# Reading a nanobody interface with a DUF1508 protein

The target is a DUF1508 domain-containing protein from Bacteroidota: MGLFIITKRTNGDYQFNLKAANGQIILTSEGYSTKNSCHRGIQSVIENSQIDSQFDRKTSTNGFYYFILKARNGEIIGVSQMYASEAGRENGIYSVKINAIQSQIADKS

The starting binder is a 120-residue nanobody: EVQLVESGGGLVQPGGSLRLSCAASGFTIRKDFMHWVRQAPGKGLEWIGRIWNEWLINYAPSLKSLVTISRDNSKNTLYLQMNSLRAEDTATYYCVRESLQSSSKDENHWGQGTTVTVSS

Structure prediction before any mutation:
Amino acid sequence: MGLFIITKRTNGDYQFNLKAANGQIILTSEGYSTKNSCHRGIQSVIENSQIDSQFDRKTSTNGFYYFILKARNGEIIGVSQMYASEAGRENGIYSVKINAIQSQIADKS
Amino acid sequence: EVQLVESGGGLVQPGGSLRLSCAASGFTIRKDFMHWVRQAPGKGLEWIGRIWNEWLINYAPSLKSLVTISRDNSKNTLYLQMNSLRAEDTATYYCVRESLQSSSKDENHWGQGTTVTVSS
């Protein structure tokens, strides 16, 4: 079971991380100015993570692998951790797909 | 047009600290990955770290305890704080933009570099 964790910074922005059942953070969001927009971001992850073409597979400047998840309008809704291999990145994508749809929200803001 | 201008380099004694700046124009640093990379004389490029936002910052393991990457989005500026400097930190330091907005092949943009010399 996955877990979306919402936190608030002192600057007032809300942000969520998606954790897998093993406790790893598998997706990191942008900052949101309101809690409502943060929740819409979470819903967007749930919906878009089920569409493989919304994952953009990338190689970083340092040669490590990562992915980003995009909404239908092309906006980035989450960025993964870095992976040492393409296989690790693919496992991370799979983890997002299964954890996002079977998730709870922990509002720690 | 995209421009990256590093500053803050110079001569510093071992054990000292230094903060490098990278002023960006032609794009918003908030939306992309920003990297610091260095090149010691006669050596290859060494990746230092990257930042997407304050929740996602990654460092080279060997440098993790020695450097801090930060940004000021209101000034569109990236920073590298370096502490406990050693002779082996002598290098030209570059900031690099990795666009997350591009669809495929990276259009990485590099600054001109700022030189740090650590010498007694």

The target site combines strand residues, including Arg9, Lys58, Ser60, Tyr66 and Val79, with loop residues such as Ser29, Glu30, Thr61, Ile76 and Met82. The nanobody meets this partly polar, partly hydrophobic surface with its framework and its three binding loops, CDR1 to CDR3. Numbering is sequential along each chain and follows no antibody scheme.

Every structure and outcome here is computed, and no binding has been measured. Each step mutates the working design, meaning the best one so far.

## 1. W52E and E54W

What happens when a tryptophan and a glutamate trade places in CDR2? The variant ranks worse and is set aside. Binder Trp52 lies against target Ser29, Glu30, Ile76 and Val79, whereas Glu52 only grazes target Met82. The new Trp54 hardly reaches target Arg9 and Gln15, and the nanobody shifts. A carboxylate probably makes a poor substitute for a broad ring on this partly hydrophobic patch.

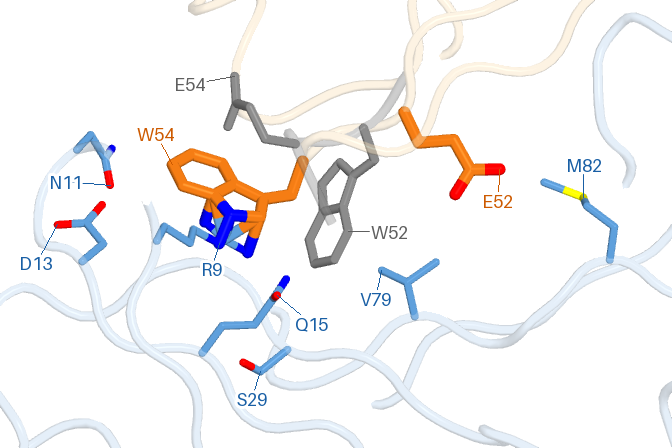
W52E and E54W near target Arg9, Val79 and Met82, with old side chains gray, new ones orange and target residues blue. In every panel, a dashed line is a polar contact in that particular model; the text counts only contacts that most of the models share.

## 2. W55N and E98H

How does the binder fare with W55N in CDR2 and E98H in CDR3? Predicted affinity falls sharply. In the working design, Trp55 rests on target Arg9, Gln15 and Gly31, while Glu98 hydrogen-bonds to target Ser60, Thr61 and Tyr66. Asparagine offers less surface and histidine lacks the negative charge, but the variant has no reliable placement from which to judge either.

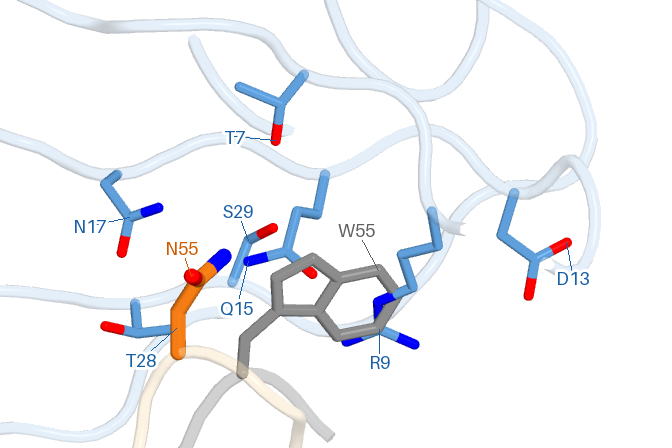
W55N with target Arg9, Gln15 and Ser29.

## 3. W52M and W55T

Can methionine and threonine stand in for the CDR2 tryptophans? By the model, this pair is far less likely to bind. The rings that cover the target from Arg9 across to Val79 are gone, and no dependable pose emerges. Flexible methionine and small threonine presumably cannot reproduce those flat surfaces.

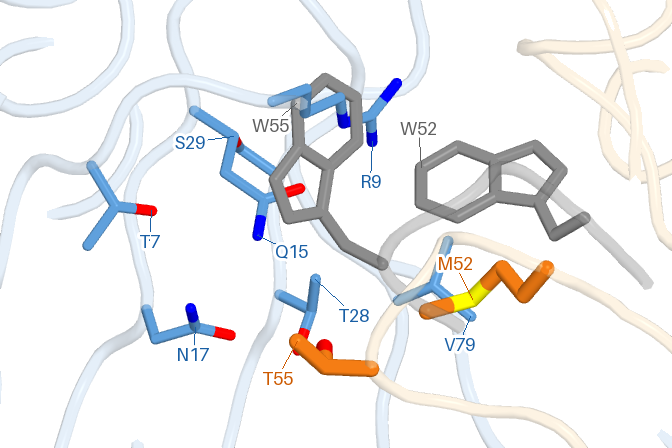
W52M and W55T with target Arg9, Ser29 and Val79.

## 4. F33L and E54S

What about F33L in CDR1 alongside E54S in CDR2? The pair is predicted to be harmless, though without a gain it is not kept. Binder Leu33 retains the phenylalanine's contact with target Tyr66 but loses Val79, and Ser54 gives up only a glancing touch on target Arg9. Hydrogen bonds to target Ser60 and Thr61 from binder Arg50 and His35 disappear, perhaps offset by Arg50 bonding to the target's Ser80 backbone.

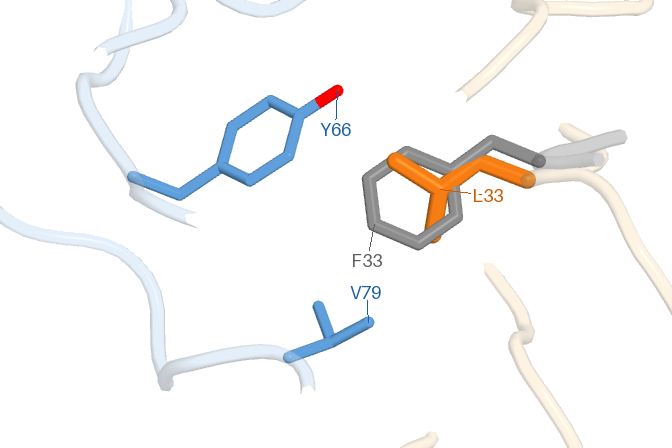
F33L beside target Tyr66 and Val79.

## 5. W52I and W55Y

Suppose CDR2 takes a branched isoleucine and an aromatic tyrosine: what follows? The design ranks far worse. Its position is too uncertain to show what replaces the tryptophan contacts around target Val79 and Arg9. Being hydrophobic at binder position 52 and aromatic at 55 is apparently not enough.

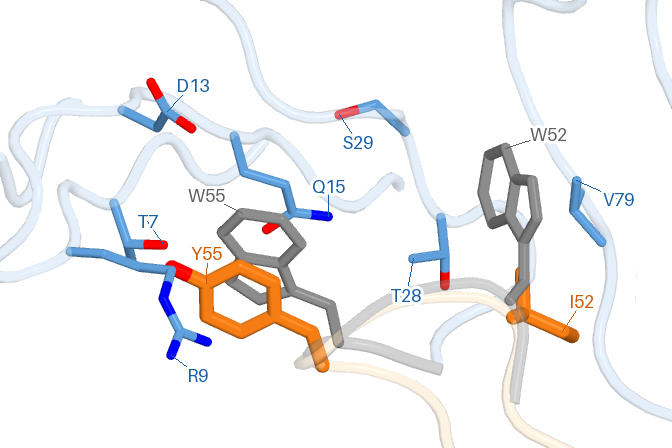
W52I and W55Y laid onto the working design's pose, near target Arg9, Gln15 and Val79.

## 6. F33M and W52M

Would methionines serve in both CDR1 and CDR2? They are expected to reduce affinity greatly. Binder Phe33 and Trp52 both lean on target Val79, and with flexible chains in their place no convincing complex forms. Since leucine is tolerated at 33 in step 4, suspicion falls on losing Trp52, although that mutation is not isolated.

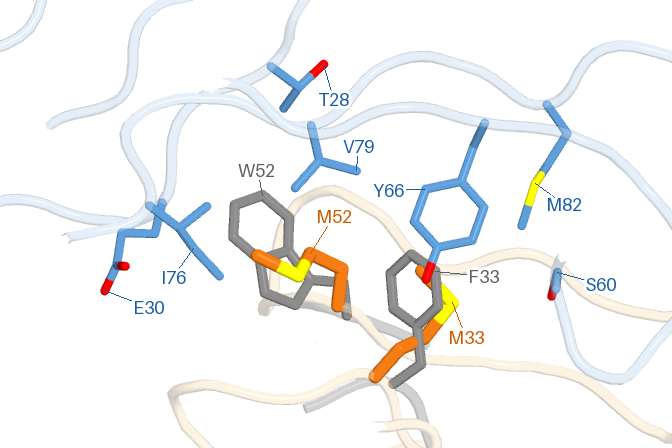
F33M and W52M with target Tyr66, Ile76 and Val79.

## 7. E54D and S99N

What comes of E54D in CDR2 with S99N in CDR3? Predicted affinity rises, and both mutations enter the working design. Their own contacts explain little: binder position 54 now brushes target Asn11 instead of Arg9, and 99 still skims target Lys58.

The benefit may be indirect. Binder Phe33 reaches target Met82, while binder Arg50 and Trp55 gain hydrogen bonds to target Asn62 and the Ser29 backbone, respectively. In exchange, binder Asn53 releases that backbone and binder Asn58 leaves Met82.

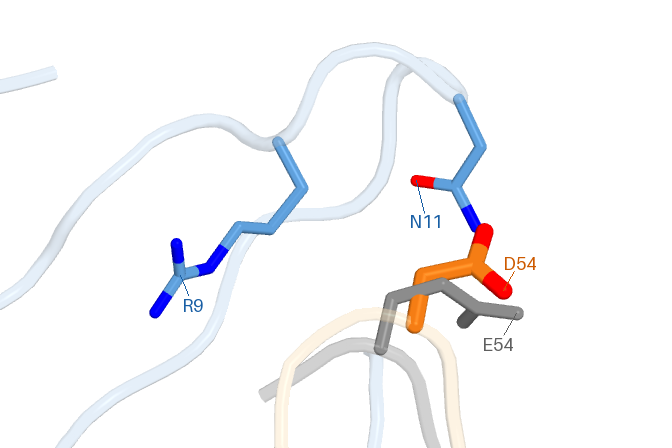
E54D beside target Arg9 and Asn11.

## 8. R50E and W52F

How does CDR2 respond to a reversed charge and a smaller ring? This variant ranks far below the working design. Binder Arg50 hydrogen-bonds to target Ser60 and Asn62 and lies against Met82; Glu50 instead forms a salt bridge with target Arg9, in a different pose. Of the tryptophan's target contacts, Phe52 keeps only Val79. A new salt bridge need not repay the contacts it displaces.

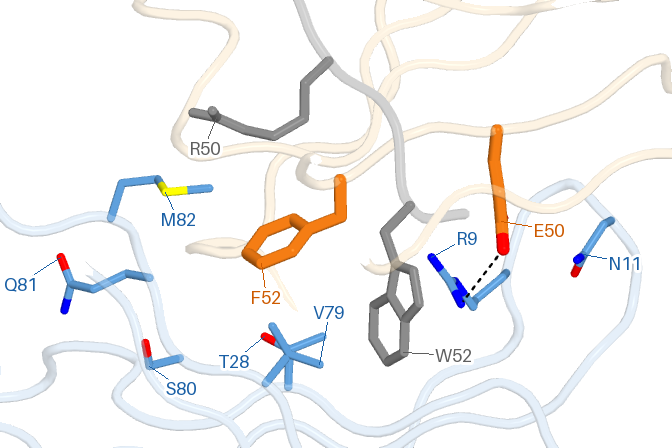
R50E and W52F with target Arg9, Val79 and Met82.

## 9. F33M and R50K

What if R50K preserves the positive charge while F33M preserves hydrophobicity? Binding becomes much less likely, by the model, and no clear pose remains. Lysine lacks arginine's branched hydrogen-bonding head, which may matter near target Ser60 and Asn62. Methionine may also fit less well than phenylalanine against target Tyr66, Val79 and Met82.

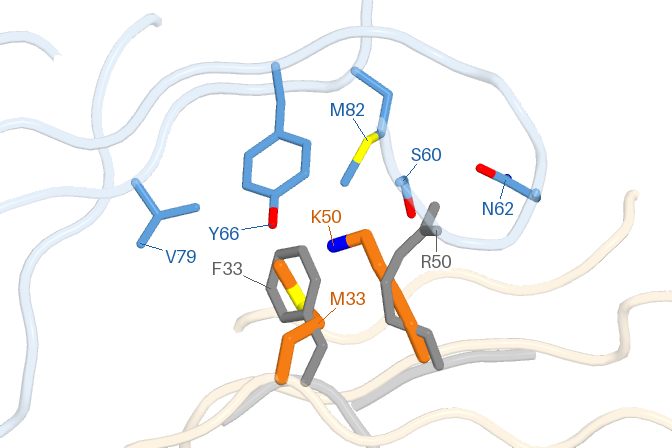
F33M and R50K with target Ser60, Asn62 and Tyr66.

## 10. R50T and E98V

Can short, branched residues replace charged ones in CDR2 and CDR3? The pair is predicted to be very harmful. Threonine lacks the reach of binder Arg50, and valine's side chain cannot make the hydrogen bonds of binder Glu98. The variant cannot be placed reliably, plausibly because the polar network around target Ser60 is lost.

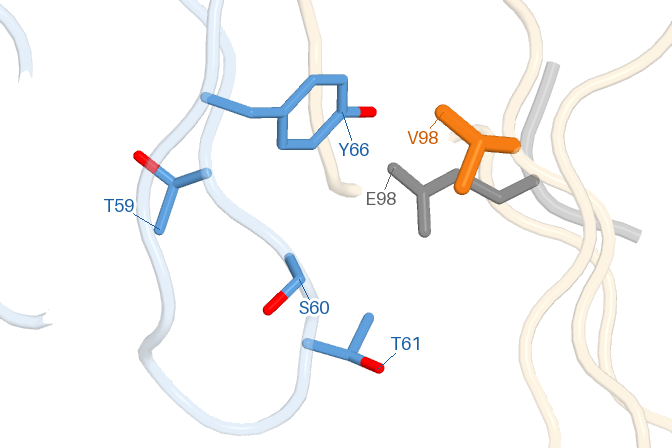
E98V with target Ser60, Thr61 and Tyr66.

## 11. F33R and D106K

What does added positive charge in CDR1 and CDR3 do? It sends predicted affinity steeply down and leaves the pose unresolved. Binder Arg33 would bring a charge to where phenylalanine meets target Tyr66, Val79 and Met82. Binder Asp106 only skirts target Lys58, but a lysine there might be repelled.

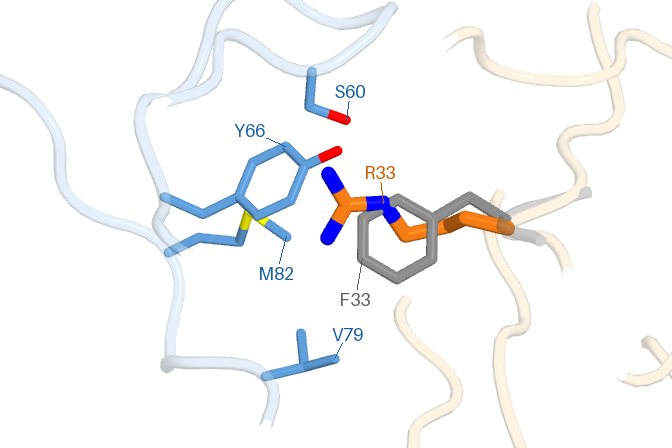
F33R laid onto the working design's pose, near target Tyr66, Val79 and Met82.

## 12. W55Q and E98S

Would neutral polar side chains suit binder positions 55 and 98? The result ranks far worse, with no trustworthy pose. Glutamine can hydrogen-bond but probably cannot match tryptophan's coverage of target Arg9, Gln15, Glu30 and Gly31. Serine is likely too short to link target Ser60, Thr61 and Tyr66 as glutamate does.

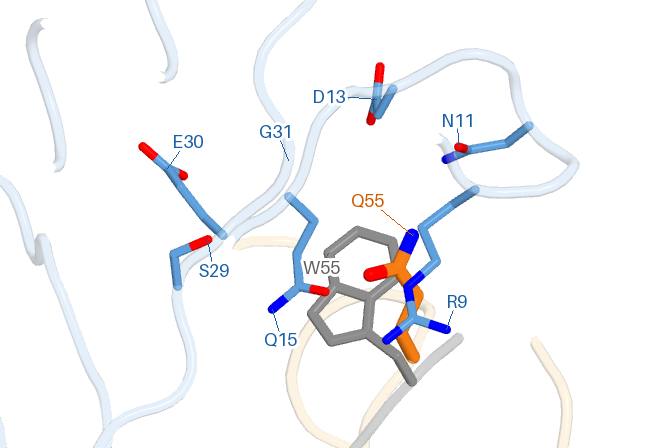
W55Q laid onto the working design's pose, near target Arg9, Gln15 and Glu30.

## 13. K31N and E107D

Where do K31N in CDR1 and E107D in CDR3 lead? Together they are expected to reduce affinity substantially. Binder Lys31 has only faint contact with target Glu75 and Ile76, and Asn31 has no lasting contact, nor does either acid at 107. Elsewhere, binder Arg50 loses its bonds to target Ser60 and Asn62, and binder Phe33 leaves target Met82. The mutated residues' own contacts do not explain so large an effect.

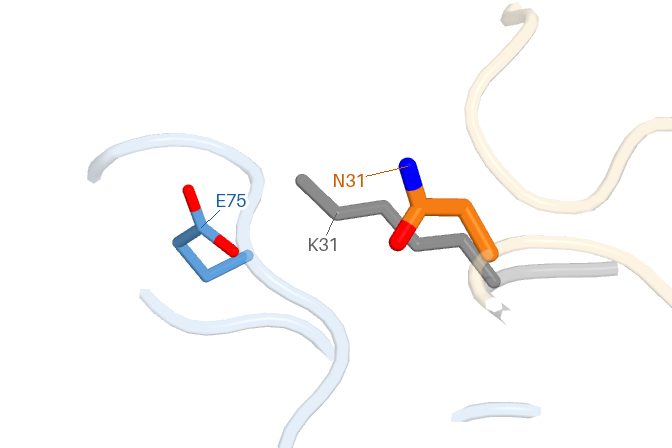
K31N beside target Glu75.

## 14. F33I and N53G

How about isoleucine in CDR1 and glycine in CDR2? This pair is predicted to be helpful and is carried forward. Binder Ile33 keeps target Val79 but exchanges Tyr66 and Met82 for Ile68 and Ile76, while Gly53 drops marginal contacts with target Ser29 and Glu30.

The nanobody shifts: its His35 moves from target Thr61 to Tyr66, and its Trp47 from target Asn62 to Phe64 and Met82. Isoleucine may nest well among aliphatic side chains, or glycine may let the loop relax; the credit cannot be divided.

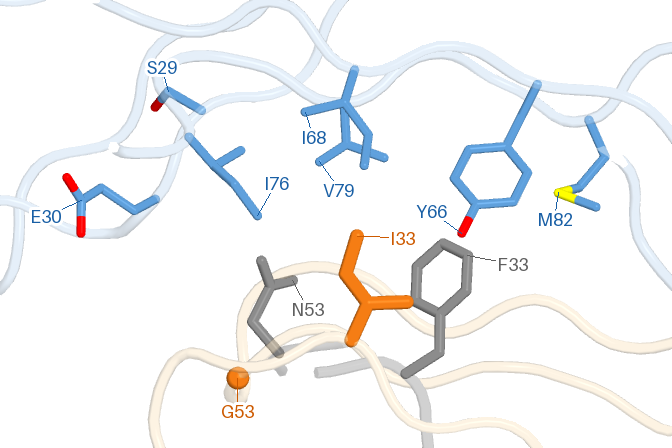
F33I and N53G with target Ser29, Ile68, Ile76 and Val79.

## 15. R50K and N58S

In this shifted pose, what do R50K and N58S do in CDR2? Predicted affinity drops heavily, and the placement becomes uncertain. Binder Arg50 now lies along target Tyr66 and Met82 and bonds to the Ser80 backbone, with binder Asn58 also against Met82. As in step 9, positive charge alone may be insufficient, though the smaller serine could contribute.

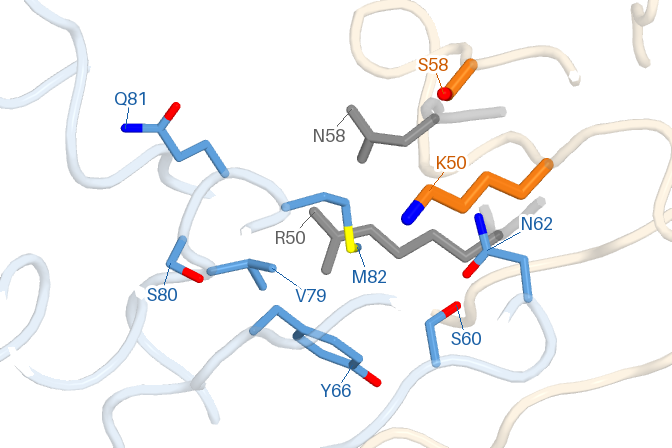
R50K and N58S with target Tyr66, Ser80 and Met82.

## 16. R50F and L56E

Could CDR2 use a ring at 50 and an acid at 56? The model makes this variant far less likely to bind and finds no settled pose. Phenylalanine's side chain cannot donate arginine's hydrogen bond to target Ser80. Glutamate would put a charge where binder Leu56 covers target Thr28 and Val79, probably a costly place to shed water.

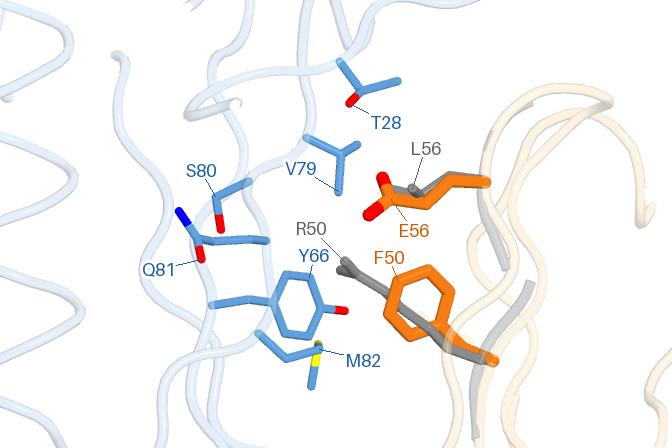
R50F and L56E laid onto the working design's pose, near target Thr28, Val79 and Ser80.

## 17. R50Q and E98N

What happens with amides at binder positions 50 and 98? The design ranks much worse and has no credible docking arrangement. In the working design, Glu98 forms a salt bridge with target Lys58 and a hydrogen bond to Tyr66. Neutral asparagine cannot keep that bridge, and glutamine may fall short of the target's Ser80 backbone.

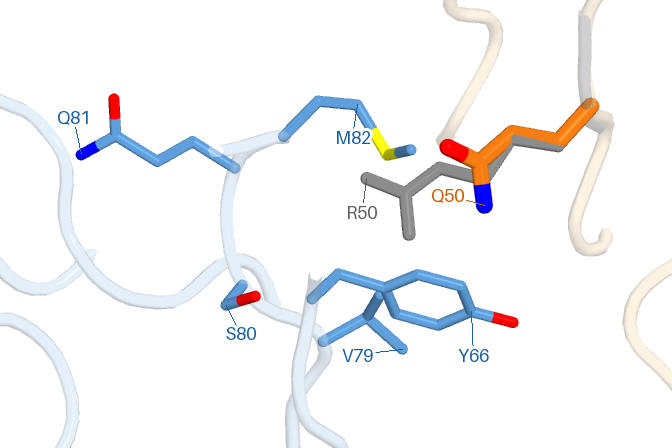
R50Q laid onto the working design's pose, near target Tyr66, Ser80 and Met82.

## 18. I29F and K105P

What follows from I29F in CDR1 and K105P in CDR3? They are expected to enhance affinity, and both are kept. Binder position 29 makes no sustained target contact before or after, and Pro105 just reaches target Thr59, where lysine had no regular partner. Binder Ser103 gains a hydrogen bond to target Asp56. Proline may steady CDR3, but an indirect effect of Phe29 is also possible.

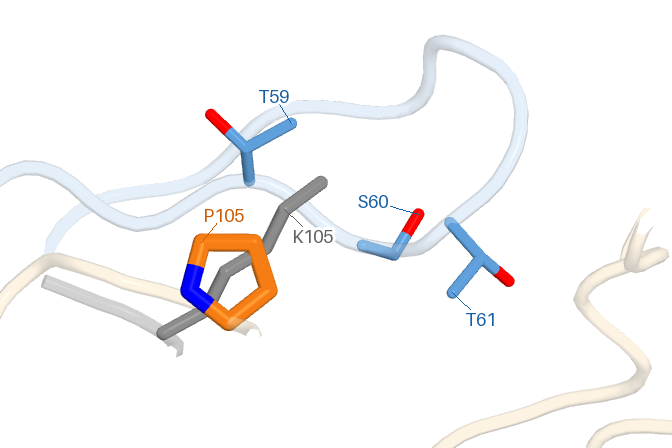
K105P with target Thr59, Ser60 and Thr61.

## What this target wants

The best design comes from step 18 and ranks far better than the start, carrying I29F, F33I, N53G, E54D, S99N and K105P: EVQLVESGGGLVQPGGSLRLSCAASGFTFRKDIMHWVRQAPGKGLEWIGRIWGDWLINYAPSLKSLVTISRDNSKNTLYLQMNSLRAEDTATYYCVRENLQSSSPDENHWGQGTTVTVSS

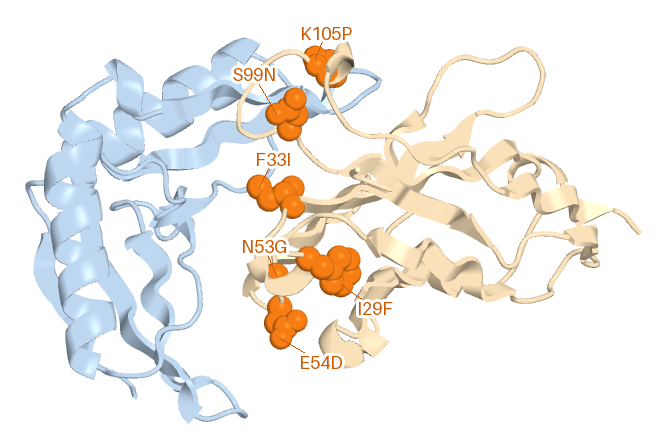
The final complex, with the target pale blue, the binder pale orange and side chains that differ from the start as orange spheres.

The predictions favor broad rings in CDR2: Trp52 over target Ser29, Glu30, Ile76 and Val79, and Trp55 against target Arg9, Glu30 and Gly31. Beside them, binder Leu56 covers target Thr28 and Val79. Binder position 33 appears to suit a branched or aromatic hydrophobic residue, with the final Ile33 meeting target Tyr66, Ile68 and Ile76. Framework Trp47, never varied, adds contact with target Phe64 and Met82.

For polar anchors, the predictions favor binder Arg50, bonded to the target's Ser80 backbone, and binder Glu98, paired with target Lys58 and Tyr66. Binder Lys31, which ends in a salt bridge with target Glu30, also looks worth keeping.

Because all mutations come in pairs, these preferences are inferences. Still, every variant that replaces Arg50, Trp52, Trp55 or Glu98 ranks worse, even with similar chemistry, as do those that put a charge at 33 or 56. The predictions favor avoiding those changes and exploring hydrophobic shape at 33 and the loop residues at the rim, where even a small change can shift the outcome either way.